# Mutating a minibinder against a bacterial RES family NAD+ phosphorylase

Target sequence: MRLFRISSLEHLDDLTGLGASYQGGGRWNAPGVPALYFAQAASVAMLEMANYLPSPCLVPRNYRLGVFDVDDDIPIDHWTLHEMPDDWRDFPYPKSTQKRGTDWLIHGQAPLLAVPSTVVPGGLENTVLASPSRLGPETIHLRSAEADIFNPRAFSNTEPQDPA

Starting binder: SKEKLQFLKDMHNGGEIKSYLEKGEFEKVLKLLKKIVEGENAEKYLNILKEFEKVAEQGIHKDILKHLIIDFVEEYIEKMESQ

Folding the sequences together gives this model.
Amino acid sequence: MRLFRISSLEHLDDLTGLGASYQGGGRWNAPGVPALYFAQAASVAMLEMANYLPSPCLVPRNYRLGVFDVDDDIPIDHWTLHEMPDDWRDFPYPKSTQKRGTDWLIHGQAPLLAVPSTVVPGGLENTVLASPSRLGPETIHLRSAEADIFNPRAFSNTEPQDPA
Amino acid sequence: SKEKLQFLKDMHNGGEIKSYLEKGEFEKVLKLLKKIVEGENAEKYLNILKEFEKVAEQGIHKDILKHLIIDFVEEYIEKMESQ
């Protein structure tokens, strides 16, 4: 299967889970718990990144959309929309989702967990949480790193006016 | 002015801008950049810096904001030197 991640090029193939979510926590991990975040679709990864950009046209120059090939037989757990805590979409990230995700990272069996993405309504698309310790380095490979993540026209009303 | 551009270049090449950003001092850097930017496209640059201020106020993904600010500084210097 394919998974998708956006980060700086130098960190794209860093699968230790010791990045920003380790330091500050993510939606599904407490601070100090190693975690990896992917999306099941490139468009989901792009939409999730857009939450942290001033404009889709203002992407750091060293950032790439990473395409990862993952072994087809890898176990993946699924949590559904109706299993979510009431506050699961909140920002800053709620303790409820951080606690549940942390418990899965520590005590879970599967390397991967699909959870609803906050950027797609109705639980129709997933974020994929990975346990760095259970996701073996031989099960996942960076296939490509794509530049030019956003089409400039997709958010044209957010661009500065072009000089003549 | 050439004096503002040279000051920015010196702070960039000396690593001071990156050092402030790594310490989380985004508002200090953004306030400085708003005082430096000038010229025909000044409003465009100021609007970008205002968007960076909104992201800084949220306190999220500081690494992304750091890289965006560094990219802004490098692009501004390149554009001003080419004029």
């Amino acid at each position: 299967m394919r998974l998708f991640r956006i980060s700086s090029l130098e960190h794209l193939d860093d699968l230790t889970g010791l990045g920003a979510s380790y330091q500050g926590g993510g939606r599904w991990n407490a601070p100090g718990v190693p975690a990896l975040y992917f999306a099941q679709a490139a468009s989901v990864a792009m939409l999730e990144m857009a939450n942290y950009l001033p404009s889709p046209c203002l992407v750091p120059r060293n950032y790439r959309l990473g395409v990862f090939d993952v072994d087809d037989d890898i176990p993946i757990d699924h949590w559904t929309l109706h299993e979510m805590p009431d506050d699961w979409r909140d920002f800053p990230y709620p303790k409820s989702t951080q606690k549940r995700g942390t418990d899965w990272l520590i005590h879970g069996q599967a390397p991967l967990l699909a959870v609803p993405s906050t950027v797609v309504p109705g639980g129709l698309e997933n974020t994929v949480l990975a346990s760095p310790s259970r996701l073996g380095p031989e099960t996942i490979h960076l296939r490509s790193a794509e530049a030019d993540i956003f089409n400039p026209r997709a958010f044209s009303n957010t661009e500065p006016q072009d000089p003549a | 002015s050439k004096e503002k551009l040279q000051f920015l270049k010196d702070m960039h090449n000396g690593g001071e801008i990156k050092s402030y950003l790594e310490k989380g001092e985004f508002e200090k850097v953004l306030k400085l950049l708003k005082k430096i930017v000038e010229g025909e496209n000044a409003e465009k640059y100021l609007n970008i810096l205002k968007e960076f201020e909104k992201v800084a106020e949220q306190g999220i993904h500081k690494d992304i904001l750091k890289h965006l600010i560094i990219d802004f500084v490098e692009e501004y210097i390149e554009k001003m030197e080419s004029q």

All structures and binding outcomes here are computed predictions, and none comes from an assay.

## K44->L + I60->Y + I64->W

The starting design, the first baseline, has no reliable pose, so binder K44 (helix 4), I60 and I64 (helix 5) have no assignable contacts. Given these mutations, the mutant is expected to fall short of the baseline in binding. The added hydrophobic bulk leaves the pose unresolved.

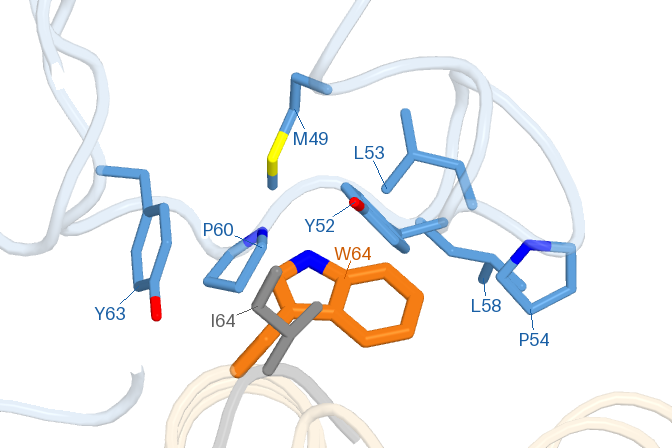
Binder I64->W near target residues including M49, Y52 and Y63, with the old side chain gray, the new one orange and the target blue. Only one of the repeated predictions is pictured each time, with dashes for its possible hydrogen bonds; the description keeps to bonds found in a majority of the models.

## E51->H + E74->D

Binder E51 (helix 4) and E74 (helix 5) likewise have no known partners. Owing to this pair, the modelled complex weakens. Its placement remains too uncertain to suggest why.

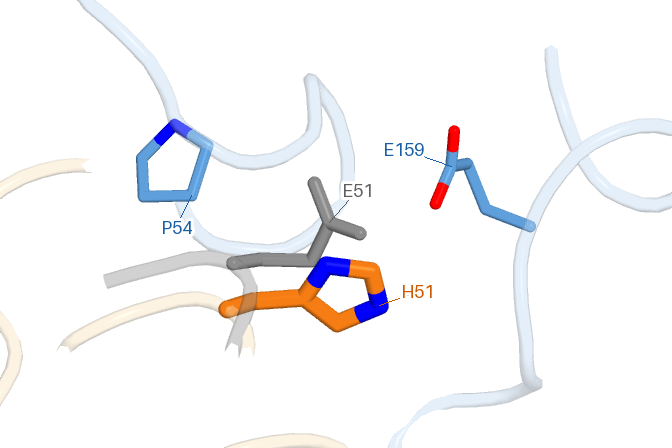
Binder E51->H with target P54 and E159.

## L68->Y + D71->F

Both binder positions lie on helix 5, without defined contacts. The computed binding call for these aromatic replacements is a loss. Again, no dependable pose emerges.

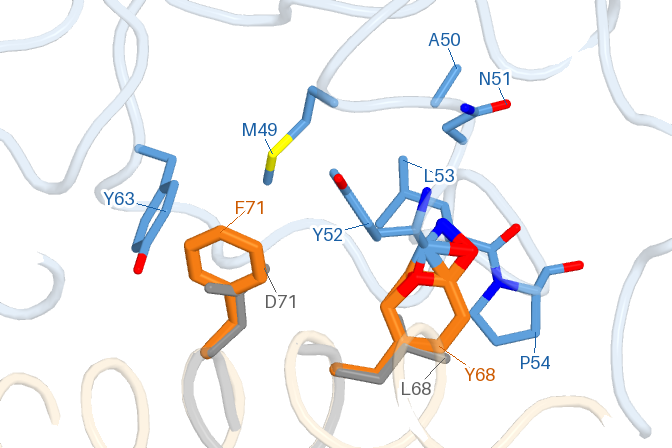
Binder L68->Y + D71->F near target M49 through P54 and Y63, with the old binder overlaid on the new pose.

## I60->E

Binder I60, still without an assignable partner, becomes acidic. Given this mutation, the mutant is expected to bind less well than the baseline. There are no trustworthy contacts to explain it, and the starting design stays.

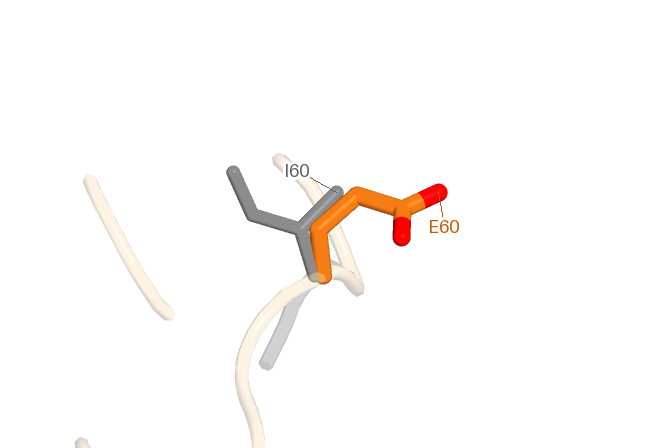
Binder I60->E, with the old binder overlaid on the new pose and no target residue close enough to draw.

## E51->S + G59->S

Binder E51 and G59 (helix 5) have no established contacts. Owing to the two serines, the predicted complex strengthens, and this mutant becomes the baseline.

A pose now emerges, with S51 grazing target P54 and L58 and S59 making no lasting contact. Removing a charge beside that nonpolar patch may help, as may replacing a flexible glycine, but the effects cannot be separated.

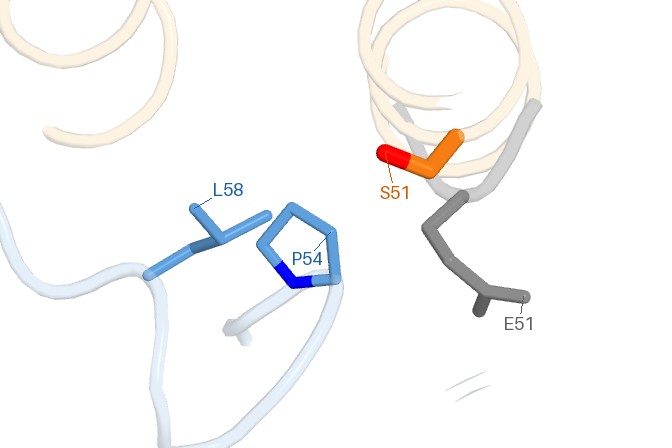
Binder E51->S with target P54 and L58.

## Q58->V + E75->D

Binder Q58, in the loop between helices 4 and 5, has no steady partner, while E75 on helix 5 brushes target R61. The computed binding call is a gain, and both mutations carry forward.

V58 lightly touches target F91, and D75 forms a salt bridge with R61. The shorter acid may position its charge better, and valine plausibly suits the aromatic neighbour.

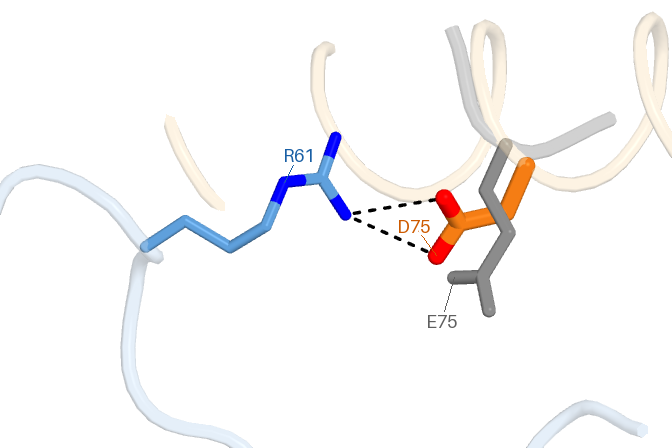
Binder E75->D with target R61.

## V55->T

Binder V55 on helix 4 rests against target P54. Given this mutation, the mutant is expected to surpass the baseline in binding, and replaces it.

T55 has no persistent target contact, but the pose shifts. Binder Y45 now meets target L58, V58 meets target Y52 and S59 meets target A20, while binder L68 leaves target V59. The benefit probably comes from this reseating, which a similarly sized but more polar side chain may allow.

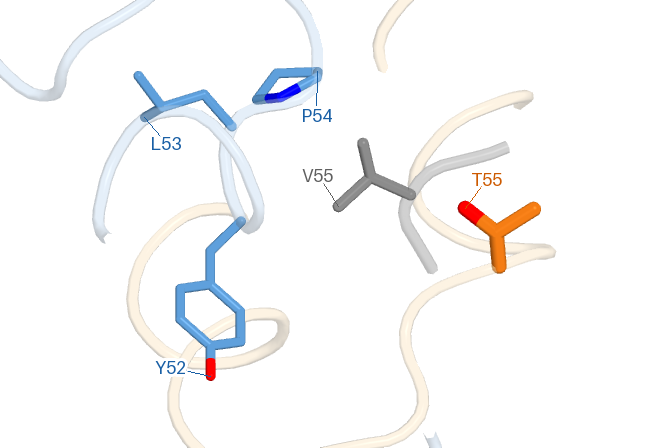
Binder V55->T with target Y52, L53 and P54.

## I60->E + H61->E + H67->D

On binder helix 5, I60 touches target Y52, H61 touches Y52 and F91, and H67 lies against P60 and N62, hydrogen bonding to the latter. Owing to these mutations, the modelled complex strengthens, giving a new baseline.

E60 contacts target A20 and Y52, E61 retains only Y52, and D67 packs against P60 and Y63 while keeping the N62 bond. Binder E57 gains target P92 and I64 gains target M49, although hydrogen bonds from binder D63 to target Y63 and from the D71 backbone to target R61 disappear.

None of the new acids forms a salt bridge, so better packing may be the reason. I60->E alone was unfavorable in the starting design, so either its effect depends on context or its companions outweigh it.

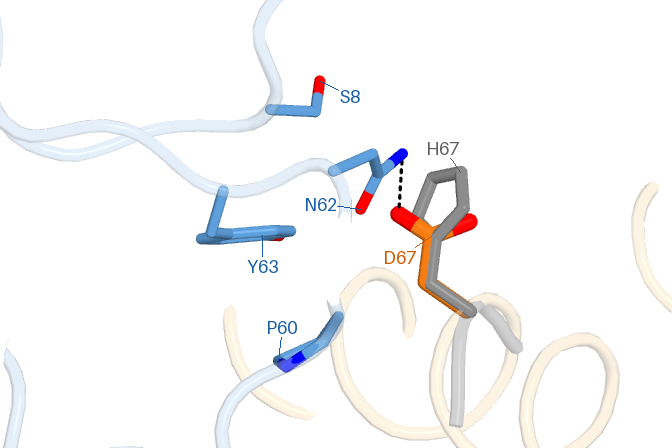
Binder H67->D with target S8, P60, N62 and Y63.

## E53->A + M80->E

Neither binder E53 (helix 4) nor M80 (helix 5) holds a target contact. The computed binding call is essentially no change, and the baseline stays. Both replacements remain off the interface, which likely explains the tolerance, though binder Y45 loses target P163.

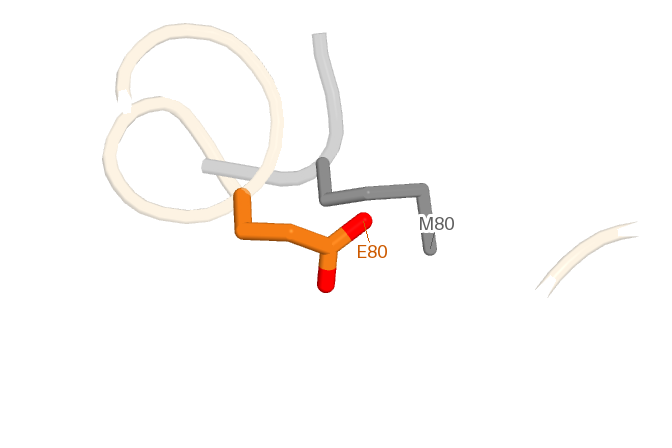
Binder M80->E, with no target residue close enough to draw.

## N41->K

Binder N41 on helix 4 touches the target's terminal A164. Given this mutation, the mutant is expected to roughly equal the baseline in binding, and is not kept. Lysine makes the same contact, and its charge apparently adds little.

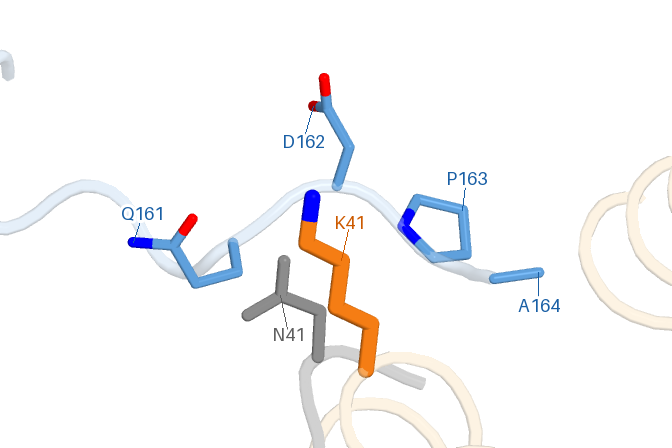
Binder N41->K with target Q161 through A164.

## A42->I + I64->W

Binder A42 on helix 4 touches target P163, and I64 nestles among target M49, Y52, L53, P60 and Y63. Owing to these mutations, the predicted complex weakens sharply, and both are dropped.

I42 loses its partner. W64 gives up M49 and Y52, reaches P54 and L58, and makes hydrogen bonds involving the main chain with L58 and Y63. The pose shifts: binder I48 and T55 gain contacts, but Y45 loses target L58 and P163, and F52 loses target P54. Extra bulk at either position may displace the binder.

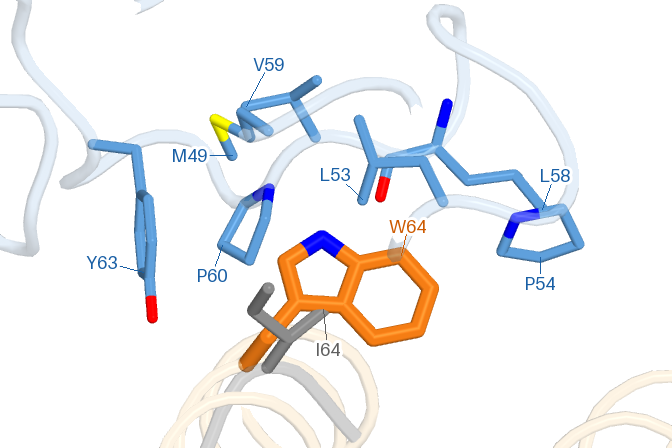
Binder I64->W with target residues including M49, L53, P60 and Y63.

## F52->Q + E74->D

Binder F52 on helix 4 lies against target L53 and P54, and E74 forms a salt bridge with target R61. The computed binding call is about even, so the baseline stands.

Q52 keeps P54 and hydrogen bonds to the backbone of target Y52, D74 only skims R61, and binder L68 picks up target V59. The new contacts may offset those lost.

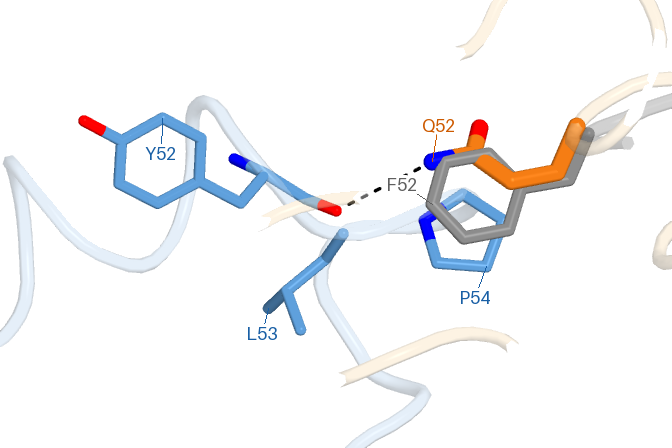
Binder F52->Q with target Y52, L53 and P54.

## E57->V + D71->Y

Binder loop residue E57 touches target P92, while D71 pairs with the charge of target R61 and hydrogen bonds to its backbone. Given these mutations, the mutant is expected to bind about as well as the baseline, which is retained.

V57 moves to target F91, Y71 lies along target P60, R61 and N62, and binder L68 loses target L58. Broader packing may compensate for the missing salt bridge.

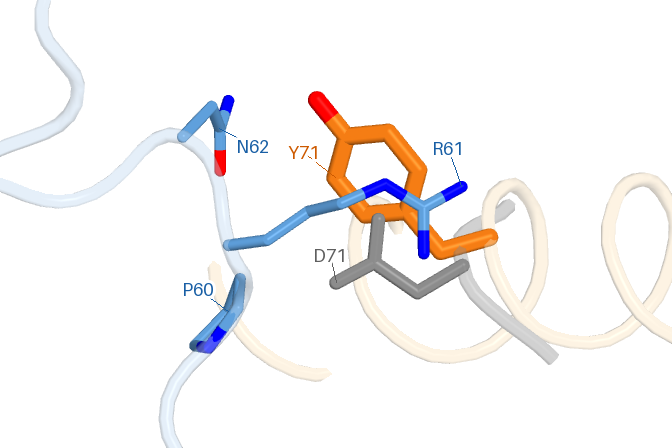
Binder D71->Y with target P60, R61 and N62.

## N47->S + E57->K + Y76->F

Binder N47 (helix 4) has no steady partner, E57 touches target P92, and Y76 (helix 5) grazes target A164. Owing to these mutations, the modelled complex weakens greatly, and the mutant is discarded.

None of the replacements holds a contact. In the shifted pose, binder V58 loses target Y52 and F91, and Y45 loses target L58, despite new contacts from binder T55 and L68. The charge reversal may unseat the loop, but it is not tested alone.

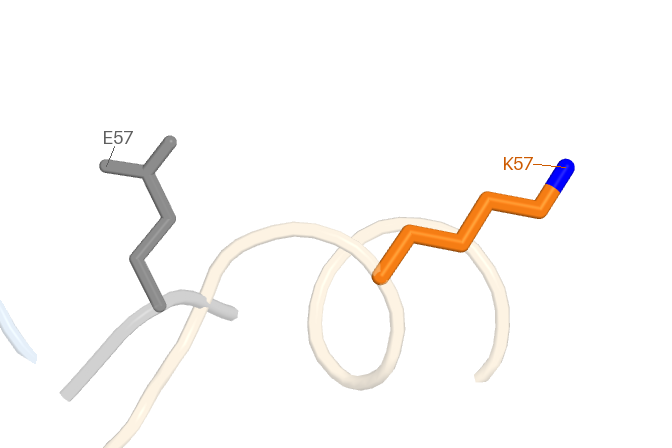
Binder E57->K, with the old binder overlaid on the new pose and no target residue close enough to draw.

## V58->A + E60->K + D67->G

Binder V58 sits against target Y52, F91 and Y93, E60 against A20 and Y52, and D67 against P60 and Y63 with a hydrogen bond to N62. The computed binding call is a large loss, so the baseline remains.

A58 no longer reaches Y93, K60 trades A20 for a hydrogen bond to the target I6 backbone, and G67 only brushes P60. Binder E57 loses target P92, while L68 gains target V59. Thinner packing, the lost N62 bond and a helix-destabilizing glycine could all contribute.

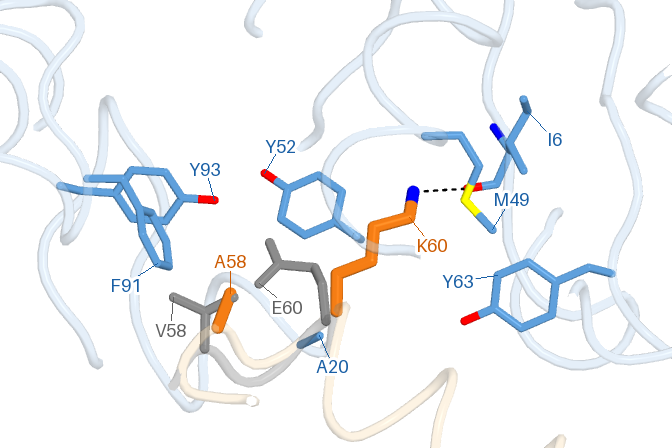
Binder V58->A + E60->K with target residues including I6, A20, Y52, F91 and Y93.

## What the predictions favor

The best design carries E51->S + V55->T + Q58->V + G59->S + I60->E + H61->E + H67->D + E75->D. It is predicted to bind far better than the start, with a confidently modelled interface.

Final binder: SKEKLQFLKDMHNGGEIKSYLEKGEFEKVLKLLKKIVEGENAEKYLNILKSFEKTAEVSEEKDILKDLIIDFVEDYIEKMESQ

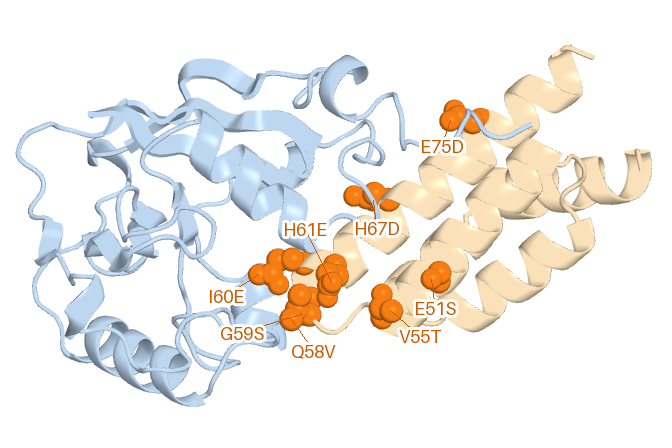
The whole final complex, with the target pale blue, the binder pale orange and side chains that differ from the start as orange spheres.

The predictions favor a centre of aliphatic binder side chains: I64 among target M49, Y52, L53, P60 and Y63, L68 against P54, L58 and P60, and V58 against the aromatic Y52, F91 and Y93. Binder Y45 and F52 extend this packing, while A42, Y45 and F72 meet target P163.

Polar residues surround that centre. Binder D71, E74 and D75 offer acids to target R61, D67 hydrogen bonds to N62, S59 bonds to the G24 backbone, and E60 and E61 lie against Y52. Threonine is preferred to valine at binder 55. There is some latitude at 41, 53 and 80, and in the paired changes at 52 and 74 or 57 and 71.

The predictions argue against added bulk at binder 42 and 64, lysine at 57 or 60, and smaller residues at 58 and 67, although each of these warnings rests on mutations made in combination.